# Shaping an antibody interface against the enamine deaminase RidA

The target, RidA: MEKRVINPWQWQATSAYMQAVEVKQPTATLYCAGQAAIDANGVPSTGDMRAQLRQVLSNVEQVVMAAGYQCRDIVQLRLYTTDTAALFGPEGCFDVFTDWVAVHQIQAAATMVEINFLAYEGLQVEVDAVAVR

The starting antibody Fv: VH: QVQLQQSGPRLVRPSQTLSLTCAISGDSVSTASKAWNWIRQSPSRGLEWLGYTLYFLKWDNDYAVSVKSRITVNPDTSRNQFTLQLNSVTPEDTALYYCAREGRFGALKYWGQGTLVTVSS VL: QSALTQPASVSGSPGQSITISCTGTSSVVGFLDYVSWYQQHPDKAPKVLLYYANFRMSGVSSRFSGSKSGNTASLTISGLQAEDQADYHCSSPSFDEFLVFGGGTKLTVL

A model of the two together, with the target as the first chain:
């Protein structure tokens, strides 16, 4: 398997994602369901955006590892939020995401969109992932 | 309470190298995905972004087109600081120099106190 | 660097509203959602007021608001006060560079 990062410009560097990731000849591809701030017992979080994002990323880790992958195998992330300023703003909690990406050495393409609702009342952020090996 | 403290000489002769240092407290220069920037300000050109250093999986740099051939911005993790080196200066490099940390979306949240550098013989 | 154009000066009386424009050229088109606004008093470093065109930094008065239409971002200051007299700068990423600044606008409170 060969993985190549492509960045024709650099302005995205502070958001910890790649403009593209090319993968040649993977042996397997893992498609993860979106993870929301819901614990192992199915209970939705009542926490703020920071607490919810920590839970979401922990859930992504657990799914990836249960499949026999490592988080560094992630090549695509999609983020869905109900409050862009709380997640993504300079006084928000996006440091939780960028620290997580750095700790796991993830090189992934990414998309973030703001949406009206997530599956349960009070949920503010959801993340899905695609991993390859 | 991130604070940026600048130091360096205020007078530089033409053709020499301008060197400035920005010491960081309340944060680490190696914190992931935070761009550590140099900006200058002159009456004729206003504010000009010059370049940054940033750690994300590796150290990365980007520089303004106008100075790209003469500029280097380096981290110093042992002293928790970063430096500007601008080679082959001319009087047109006379400016008030700032260091600043990017806070996201290109917003520069934390600024040093500024260092007025004069380039003259 | 003519990527962002601001008026050189604007003025207003206490209590009035004023607007400062920041107009992008083709090299900035598509990045105007990432406009930041800075206030700079004499002999001080710039202070960021707004980011992402209209989001206020913590501690910034709601008298400061931002908007975007087409290739123009705007900073509006309502209820103008004497301490608002300062230089105002916009910034944005561009296709060619991580960050570019407008030329700055001197606000005079009459």
């Amino acid at each position: 398997m060969e993985k190549r990062v492509i960045n024709p410009w650099q302005w995205q560097a502070t958001s910890a994602y790649m403009q593209a990731v090319e993968v040649k000849q993977p042996t397997a591809t893992l498609y993860c369901a979106g993870q929301a701030a819901i614990d192992a017992n199915g209970v939705p979080s009542t926490g703020d955006m920071r607490a919810q994002l920590r839970q979401v990323l922990s859930n992504v880790e657990q799914v990836v590892m249960a499949a026999g992958y490592q988080c560094r195998d992630i090549v695509q992330l999609r983020l869905y939020t109900t409050d862009t300023a709380a997640l993504f703003g300079p006084e928000g909690c996006f440091d939780v995401f960028t620290d997580w990406v750095a700790v796991h050495q993830i090189q992934a393409a990414a998309t973030m969109v703001e949406i009206n609702f997530l599956a349960y009342e009070g949920l503010q952020v959801e993340v899905d992932a695609v991993a390859v090996r | 309470q991130v604070q940026l403290q600048q130091s360096g000489p205020r007078l530089v002769r033409p053709s020499q190298t301008l060197s400035l240092t920005c010491a960081i407290s309340g944060d680490s220069v190696s914190t992931a995905s935070k761009a550590w920037n140099w900006i200058r300000q002159s009456p004729s050109r206003g504010l000009e972004w010059l370049g940054y250093t940033l750690y994300f999986l590796k150290w990365d740099n980007d520089y303004a087109v106008s100075v790209k051939s003469r500029i280097t911005v380096n981290p110093d993790t042992s002293r928790n600081q970063f430096t500007l080196q601008l080679n082959s200066v001319t009087p047109e490099d006379t400016a008030l120099y700032y260091c600043a940390r990017e806070g996201r979306f290109g917003a520069l949240k934390y600024w040093g106190q500024g260092t007025l550098v004069t380039v003259s013989s | 660097q003519s990527a962002l154009t601001q008026p050189a000066s604007v003025s207003g009386s206490p209590g009035q509203s004023i607007t400062i424009s920041c107009t992008g050229t083709s090299s900035v088109v598509g990045f105007l959602d990432y406009v930041s606004w800075y206030q700079q008093h004499p002999d001080k470093a710039p202070k960021v007021l707004l980011y992402y065109a209209n989001f206020r930094m913590s501690g910034v008065s709601s008298r400061f608001s931002g908007s975007k239409s087409g290739n123009t971002a705007s900073l509006t200051i309502s209820g103008l006060q004497a301490e608002d007299q300062a230089d105002y700068h916009c910034s944005s990423p561009s296709f060619d560079e991580f960050l570019v600044f407008g030329g700055g606008t001197k606000l005079t409170v009459l």

The site spans two regions of RidA. One includes Ala13 and Thr14 in a helix and the loop residues Ala16 to Met18. The other runs from Thr84 to Gln107, with helical stretches on either side of a loop around Pro90. All structures and binding outcomes described here come from computational prediction, not measurement.

Antibody residues carry the prefix H: or L: for the heavy or light chain, and unprefixed residues belong to the target. Numbering is sequential along each chain.

## CDR-H3 and its surroundings

Assuming the binder acquires H:G103L, the complex is predicted to be more stable than with the starting design. The leucine, like the glycine, only grazes Pro90, so direct contact does not explain the gain. Elsewhere, H:Arg104 gains a hydrogen bond to the Gly89 backbone, L:Tyr51 gains one to the Phe88 backbone, and H:Lys109 loses its salt bridge with Glu91. Replacing a flexible glycine may help set the shape of the loop. This design becomes the running best.

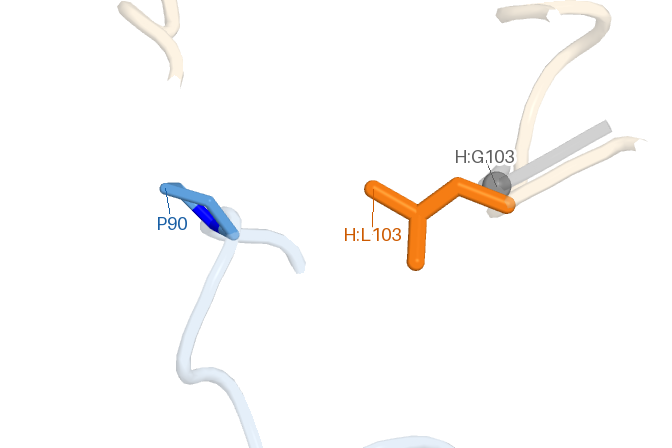
H:G103L beside Pro90, with the old side chain in gray, the new one in orange and the target in blue. Throughout, dashed lines are the polar contacts of just the one model drawn; the text goes by what most predictions agree on, which may be fewer bonds.

For H:F105Y/L:F31Y/L:Y34V, the predicted effect on binding is strongly unfavorable. In the running best, H:Phe105 rests against Phe88 and L:Phe31 against Trp11, while L:Tyr34 has no consistent target contact. The new design cannot be placed reliably on RidA. The added hydroxyls may be costly to bury, or the smaller valine may leave nearby loops unsupported.

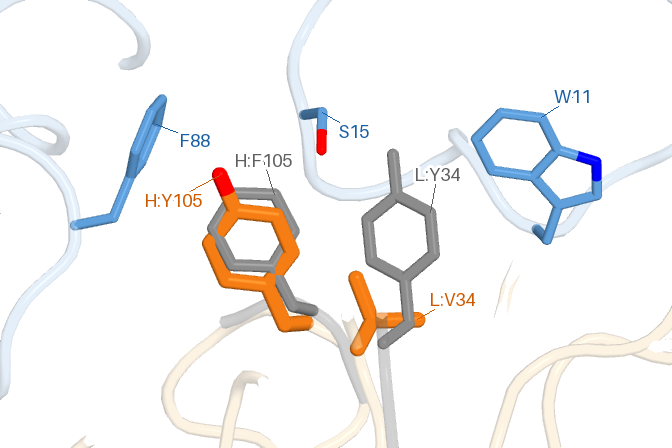
H:F105Y/L:Y34V with Trp11, Ser15 and Phe88.

After H:L57D/H:R104K/L:Y34A, the binder is expected to show a large loss in affinity relative to the running best. H:Leu57 had packed against Gln105 and Gln107, and H:Arg104 had lain on Phe88 while bonding to the Gly89 backbone. No dependable binding mode emerges. Lysine keeps the charge but lacks arginine's flat guanidinium group, and aspartate puts a charge in place of a nonpolar surface. Either could matter, as could losing the L:Tyr34 ring.

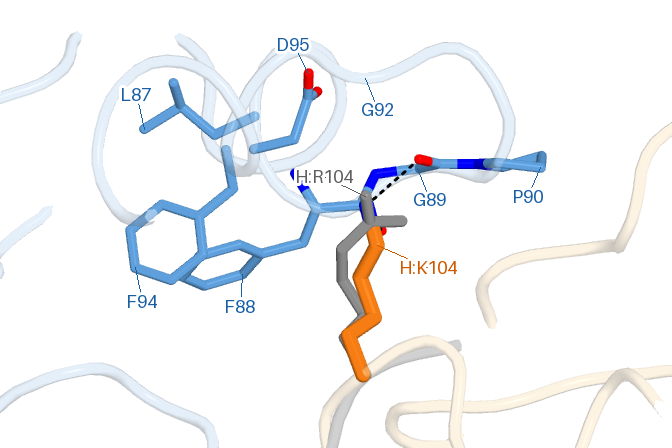
H:R104K with Phe88, Gly89, Pro90 and Phe94.

## The light-chain side

With L:F55D/L:M57L, the modelled complex is much less stable. L:Phe55 had covered Thr84, Ala85, Phe88 and Gly89, and L:Met57 had leaned on Pro90. The new pose is too uncertain to interpret, but a short carboxylate is plausibly a poor substitute for a ring on this largely nonpolar surface. The leucine's share of the loss is unknown.

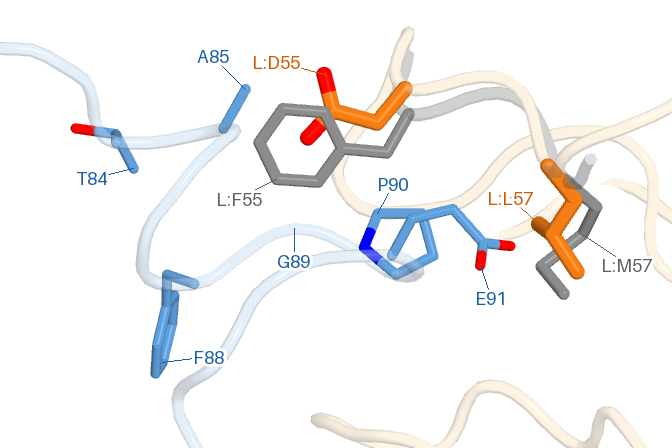
L:F55D/L:M57L with Thr84, Ala85, Phe88 and Pro90.

The computed verdict on L:F31Y/L:Y51R/L:F55H is strongly unfavorable. The framework residue L:Tyr51 had packed along Phe88 to Pro90 and hydrogen-bonded to the backbones of Phe88 and Gly89. It now becomes charged, while the rings facing Trp11 and Ala85 become more polar. No convincing pose remains, suggesting that at least one of the original aromatic side chains matters.

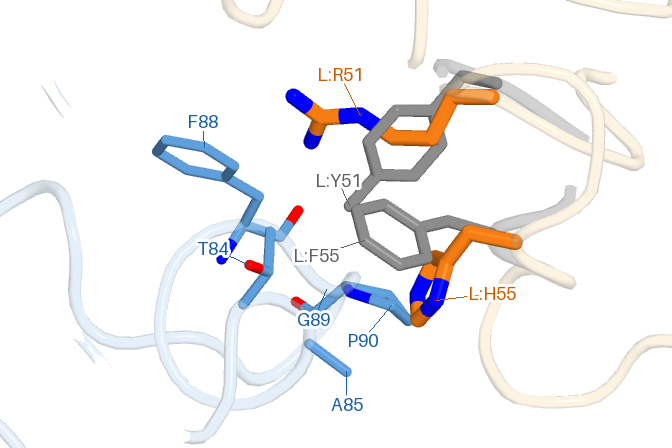
L:Y51R/L:F55H laid onto the earlier design's pose, with Thr84, Ala85 and Phe88 to Pro90.

After L:S94V, predicted affinity falls far below that of the running best. This CDR-L3 serine only brushes Trp11, and valine makes no persistent target contact. L:Phe55 also loses its packing against Gly89. Such small changes do not explain so large a loss, although a branched side chain might disturb the loop. H:G103L remains the only replacement carried forward.

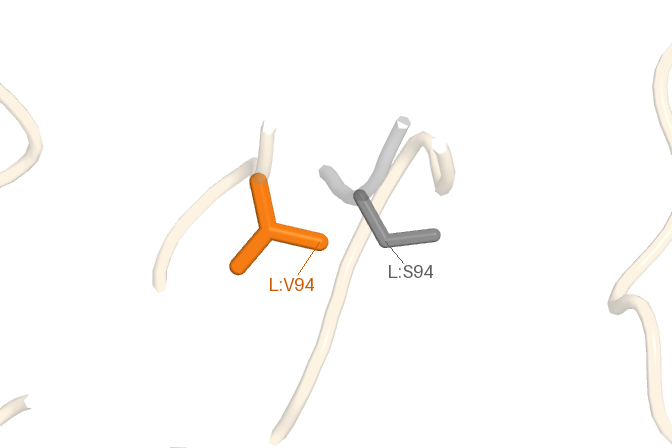
L:S94V, with no target residue near enough to be drawn.

## CDR-H3 beside Phe88

Assuming the binder acquires H:A32S/H:E102D/H:R104Y, the complex is predicted to be more stable. Where arginine met Phe88 and the Gly89 backbone, H:Tyr104 packs against Phe88, Gly92 and Phe94 and hydrogen-bonds to the backbone from Gly92 through Asp95. Tyrosine seems suited to this spot, offering a ring to the phenylalanines and a hydroxyl to the main chain.

The shorter H:Asp102 gives up glutamate's hydrogen bond to Thr14, and H:Ser32 only skims Thr98 and Ala102. Nearby, H:Lys34 gains a salt bridge with Asp95, H:Leu103 settles onto Pro90, and H:Ser33 packs against Thr98. This design alone cannot apportion the credit, and all three replacements pass into the running best.

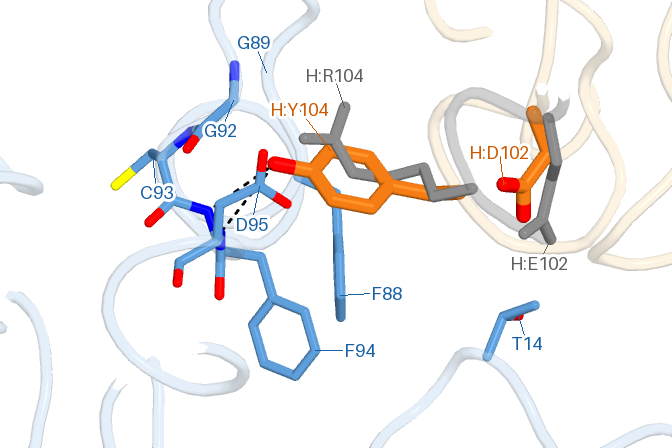
H:E102D/H:R104Y with Thr14, Phe88 and Gly92 to Asp95.

For H:L103G/H:Y104R, the predicted effect on binding is unfavorable. Glycine loses the leucine's packing against Pro90. Arginine still reaches Phe88 and Phe94 but makes none of the tyrosine's backbone hydrogen bonds. The salt bridge between H:Lys109 and Glu91 returns, apparently without making up the difference.

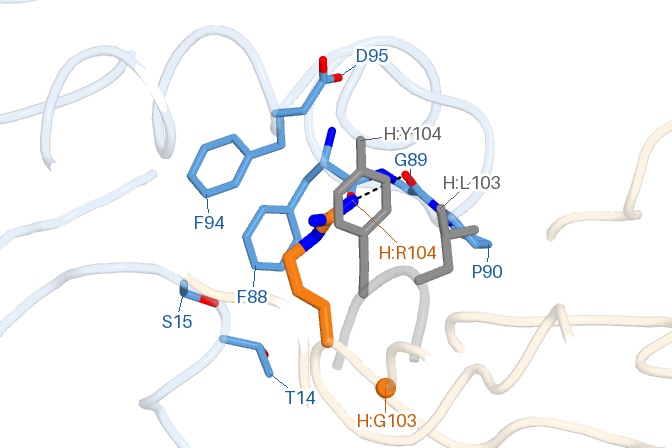
H:L103G/H:Y104R with Phe88, Pro90, Phe94 and Asp95.

After H:Y104R alone, the binder shows a large computed loss in affinity. Arginine packs against Thr14, Phe88 and Phe94 and bonds to the backbones of Phe88 and Gly89. However, the bonds along Gly92 to Asp95 disappear, as does the H:Lys34 salt bridge. This comparison isolates the value of the tyrosine, which is retained. The loss is greater than when H:Leu103 is also reverted, hinting that the leucine's benefit depends on its neighbors.

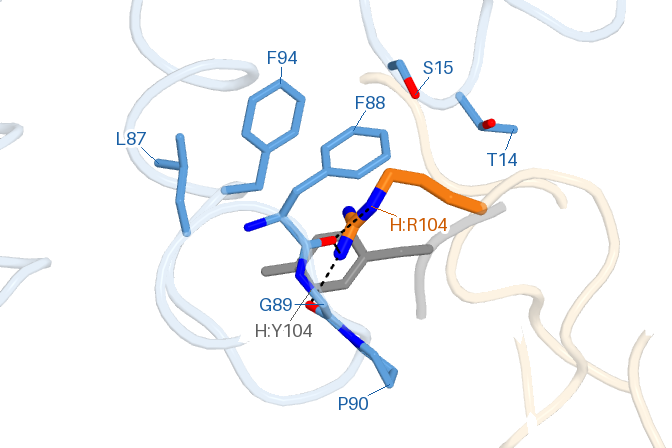
H:Y104R with Thr14, Phe88, Gly89 and Phe94.

## Around the Pro90 loop

With H:D60E/L:S58D, the modelled complex is more stable. L:Asp58 trades the serine's hydrogen bond to Glu91 for packing against Pro90, and H:Glu60 just reaches Gln10, where aspartate had no regular contact. H:Phe56 extends onto Ala13 and Tyr17, and H:Ser33 bonds to the Ala13 backbone. In exchange, H:Tyr104 loses its bond to Cys93 and L:Phe55 its packing against Phe88. Neither new carboxylate forms a salt bridge, so the benefit may come from a small shift in how the antibody sits. Both replacements join the running best.

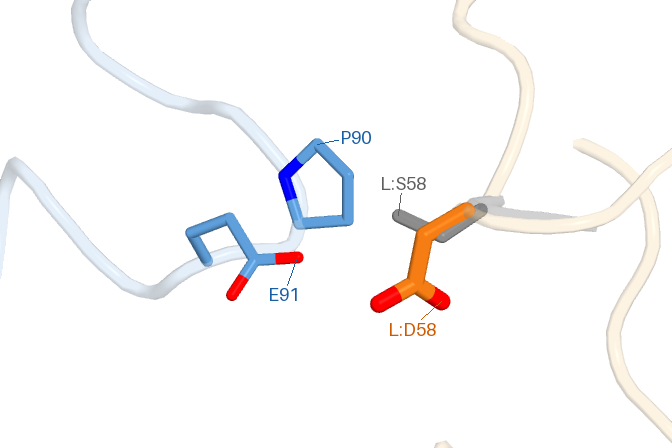
L:S58D with Pro90 and Glu91.

The computed verdict on H:Y104K/L:Y51N/L:M57F is strongly unfavorable. The design removes the tyrosines that bond to the target backbone on either side of Pro90, and puts a rigid ring where L:Met57 lightly touched that proline. Its position on RidA is unresolved. Lysine and asparagine probably cannot reproduce the tyrosines' shape and hydrogen-bond geometry.

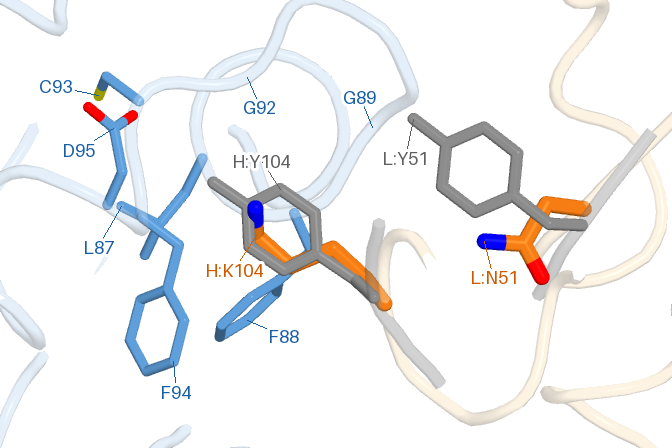
H:Y104K/L:Y51N with Phe88 and Gly92 to Asp95.

## The Thr14 patch and its borders

After H:S32G/L:M57V/L:F98D, the binder is expected to lose much of its affinity. H:Ser32 and L:Met57 had made only glancing contacts, whereas L:Phe98 had packed against Thr14. Exchanging that ring for a charge is a plausible cause, but with no trustworthy pose and simultaneous replacements, this remains an inference.

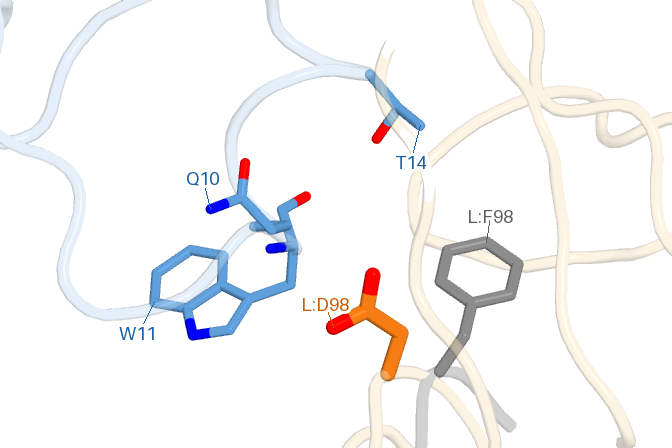
L:F98D with Gln10, Trp11 and Thr14.

Assuming the binder acquires H:S33D/H:L54T, the complex is predicted to be far less stable. H:Ser33 had bonded to the Ala13 backbone and fitted against Thr14 and Thr98, while H:Leu54 had covered Ala13 and Thr14. The new contacts cannot be assigned with confidence. Aspartate may bring an unpaired charge into a tight space, and threonine offers less nonpolar surface than leucine.

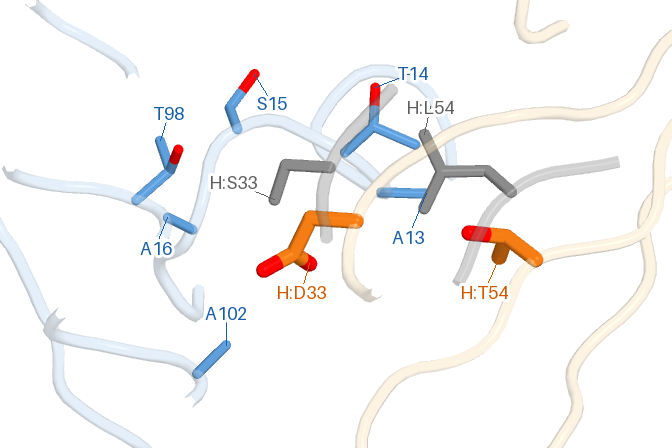
H:S33D/H:L54T with Ala13, Thr14 and Thr98.

For L:D58S/L:F98Y, the predicted effect on binding is unfavorable. The restored serine only brushes Pro90 and Glu91, where aspartate packed against the proline. L:Tyr98 meets Thr14 as phenylalanine did. The cost may lie in the looser proline contact, the added hydroxyl, or both.

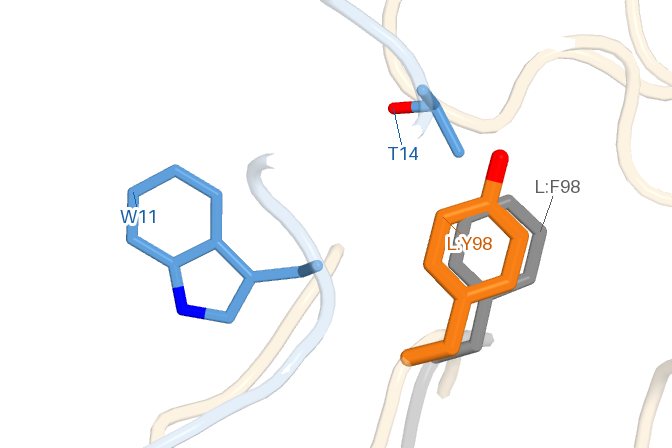
L:F98Y with Trp11 and Thr14.

After H:F105N, predicted affinity drops far below that of the running best. H:Phe105 had packed against Phe88, and with asparagine the antibody finds no well-defined pose. This single replacement suggests that a small polar amide cannot stand in for the ring, whether in covering Phe88 or in supporting CDR-H3.

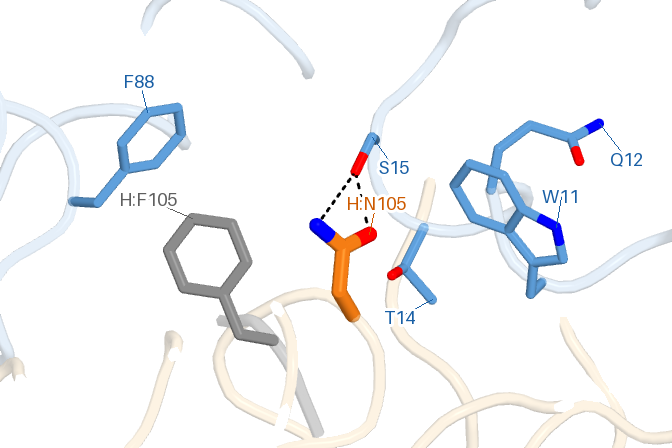
H:F105N with Trp11, Thr14 and Phe88.

With H:F56L, the modelled complex is much less stable. Phenylalanine spans Ala13, Ala16, Tyr17, Met18 and Val101, whereas leucine scarcely reaches Ala13. The hydrogen bond from H:Ser33 to the Ala13 backbone is also lost. Since both side chains are hydrophobic, the ring's size and flat shape appear to be what counts.

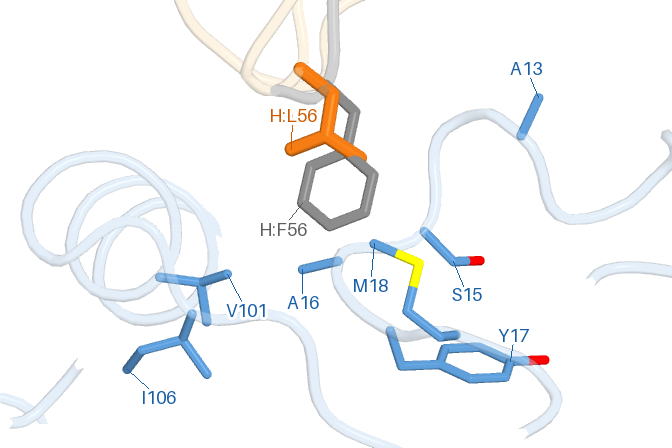
H:F56L with Ala13, Ala16, Tyr17, Met18 and Val101.

## The whole interface

The best design carries H:A32S/H:D60E/H:E102D/H:G103L/H:R104Y/L:S58D and is predicted to bind far better than the starting antibody, with a confidently modelled interface.

Its sequence: VH: QVQLQQSGPRLVRPSQTLSLTCAISGDSVSTSSKAWNWIRQSPSRGLEWLGYTLYFLKWENDYAVSVKSRITVNPDTSRNQFTLQLNSVTPEDTALYYCARDLYFGALKYWGQGTLVTVSS VL: QSALTQPASVSGSPGQSITISCTGTSSVVGFLDYVSWYQQHPDKAPKVLLYYANFRMDGVSSRFSGSKSGNTASLTISGLQAEDQADYHCSSPSFDEFLVFGGGTKLTVL

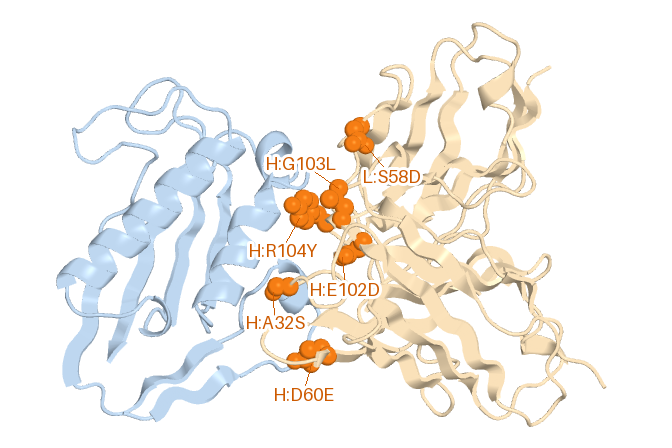
The final complex, with RidA in pale blue, the antibody in pale orange and the side chains that differ from the start as orange spheres.

The predictions favor aromatic side chains across both regions of the site. Single replacements give the clearest support to H:Tyr104, which combines packing against Phe88 and Phe94 with backbone hydrogen bonds, to H:Phe105 against Phe88, and to H:Phe56 across Ala13, Ala16 to Met18, and Val101. They also favor keeping L:Ser94 and, depending on its neighbors, H:Leu103.

Combined replacements give less direct support to a small hydrogen-bonding residue at H:Ser33, nonpolar side chains at H:Leu54 and H:Leu57, and rings at L:Tyr51, L:Phe55 and L:Phe98. The acidic H:Glu60 and L:Asp58 are favored as a pair.

The predictions argue against shrinking the central rings, placing charged or small polar groups on nonpolar contacts, and pursuing a salt bridge with Glu91 at the expense of the tyrosine's hold on the target backbone.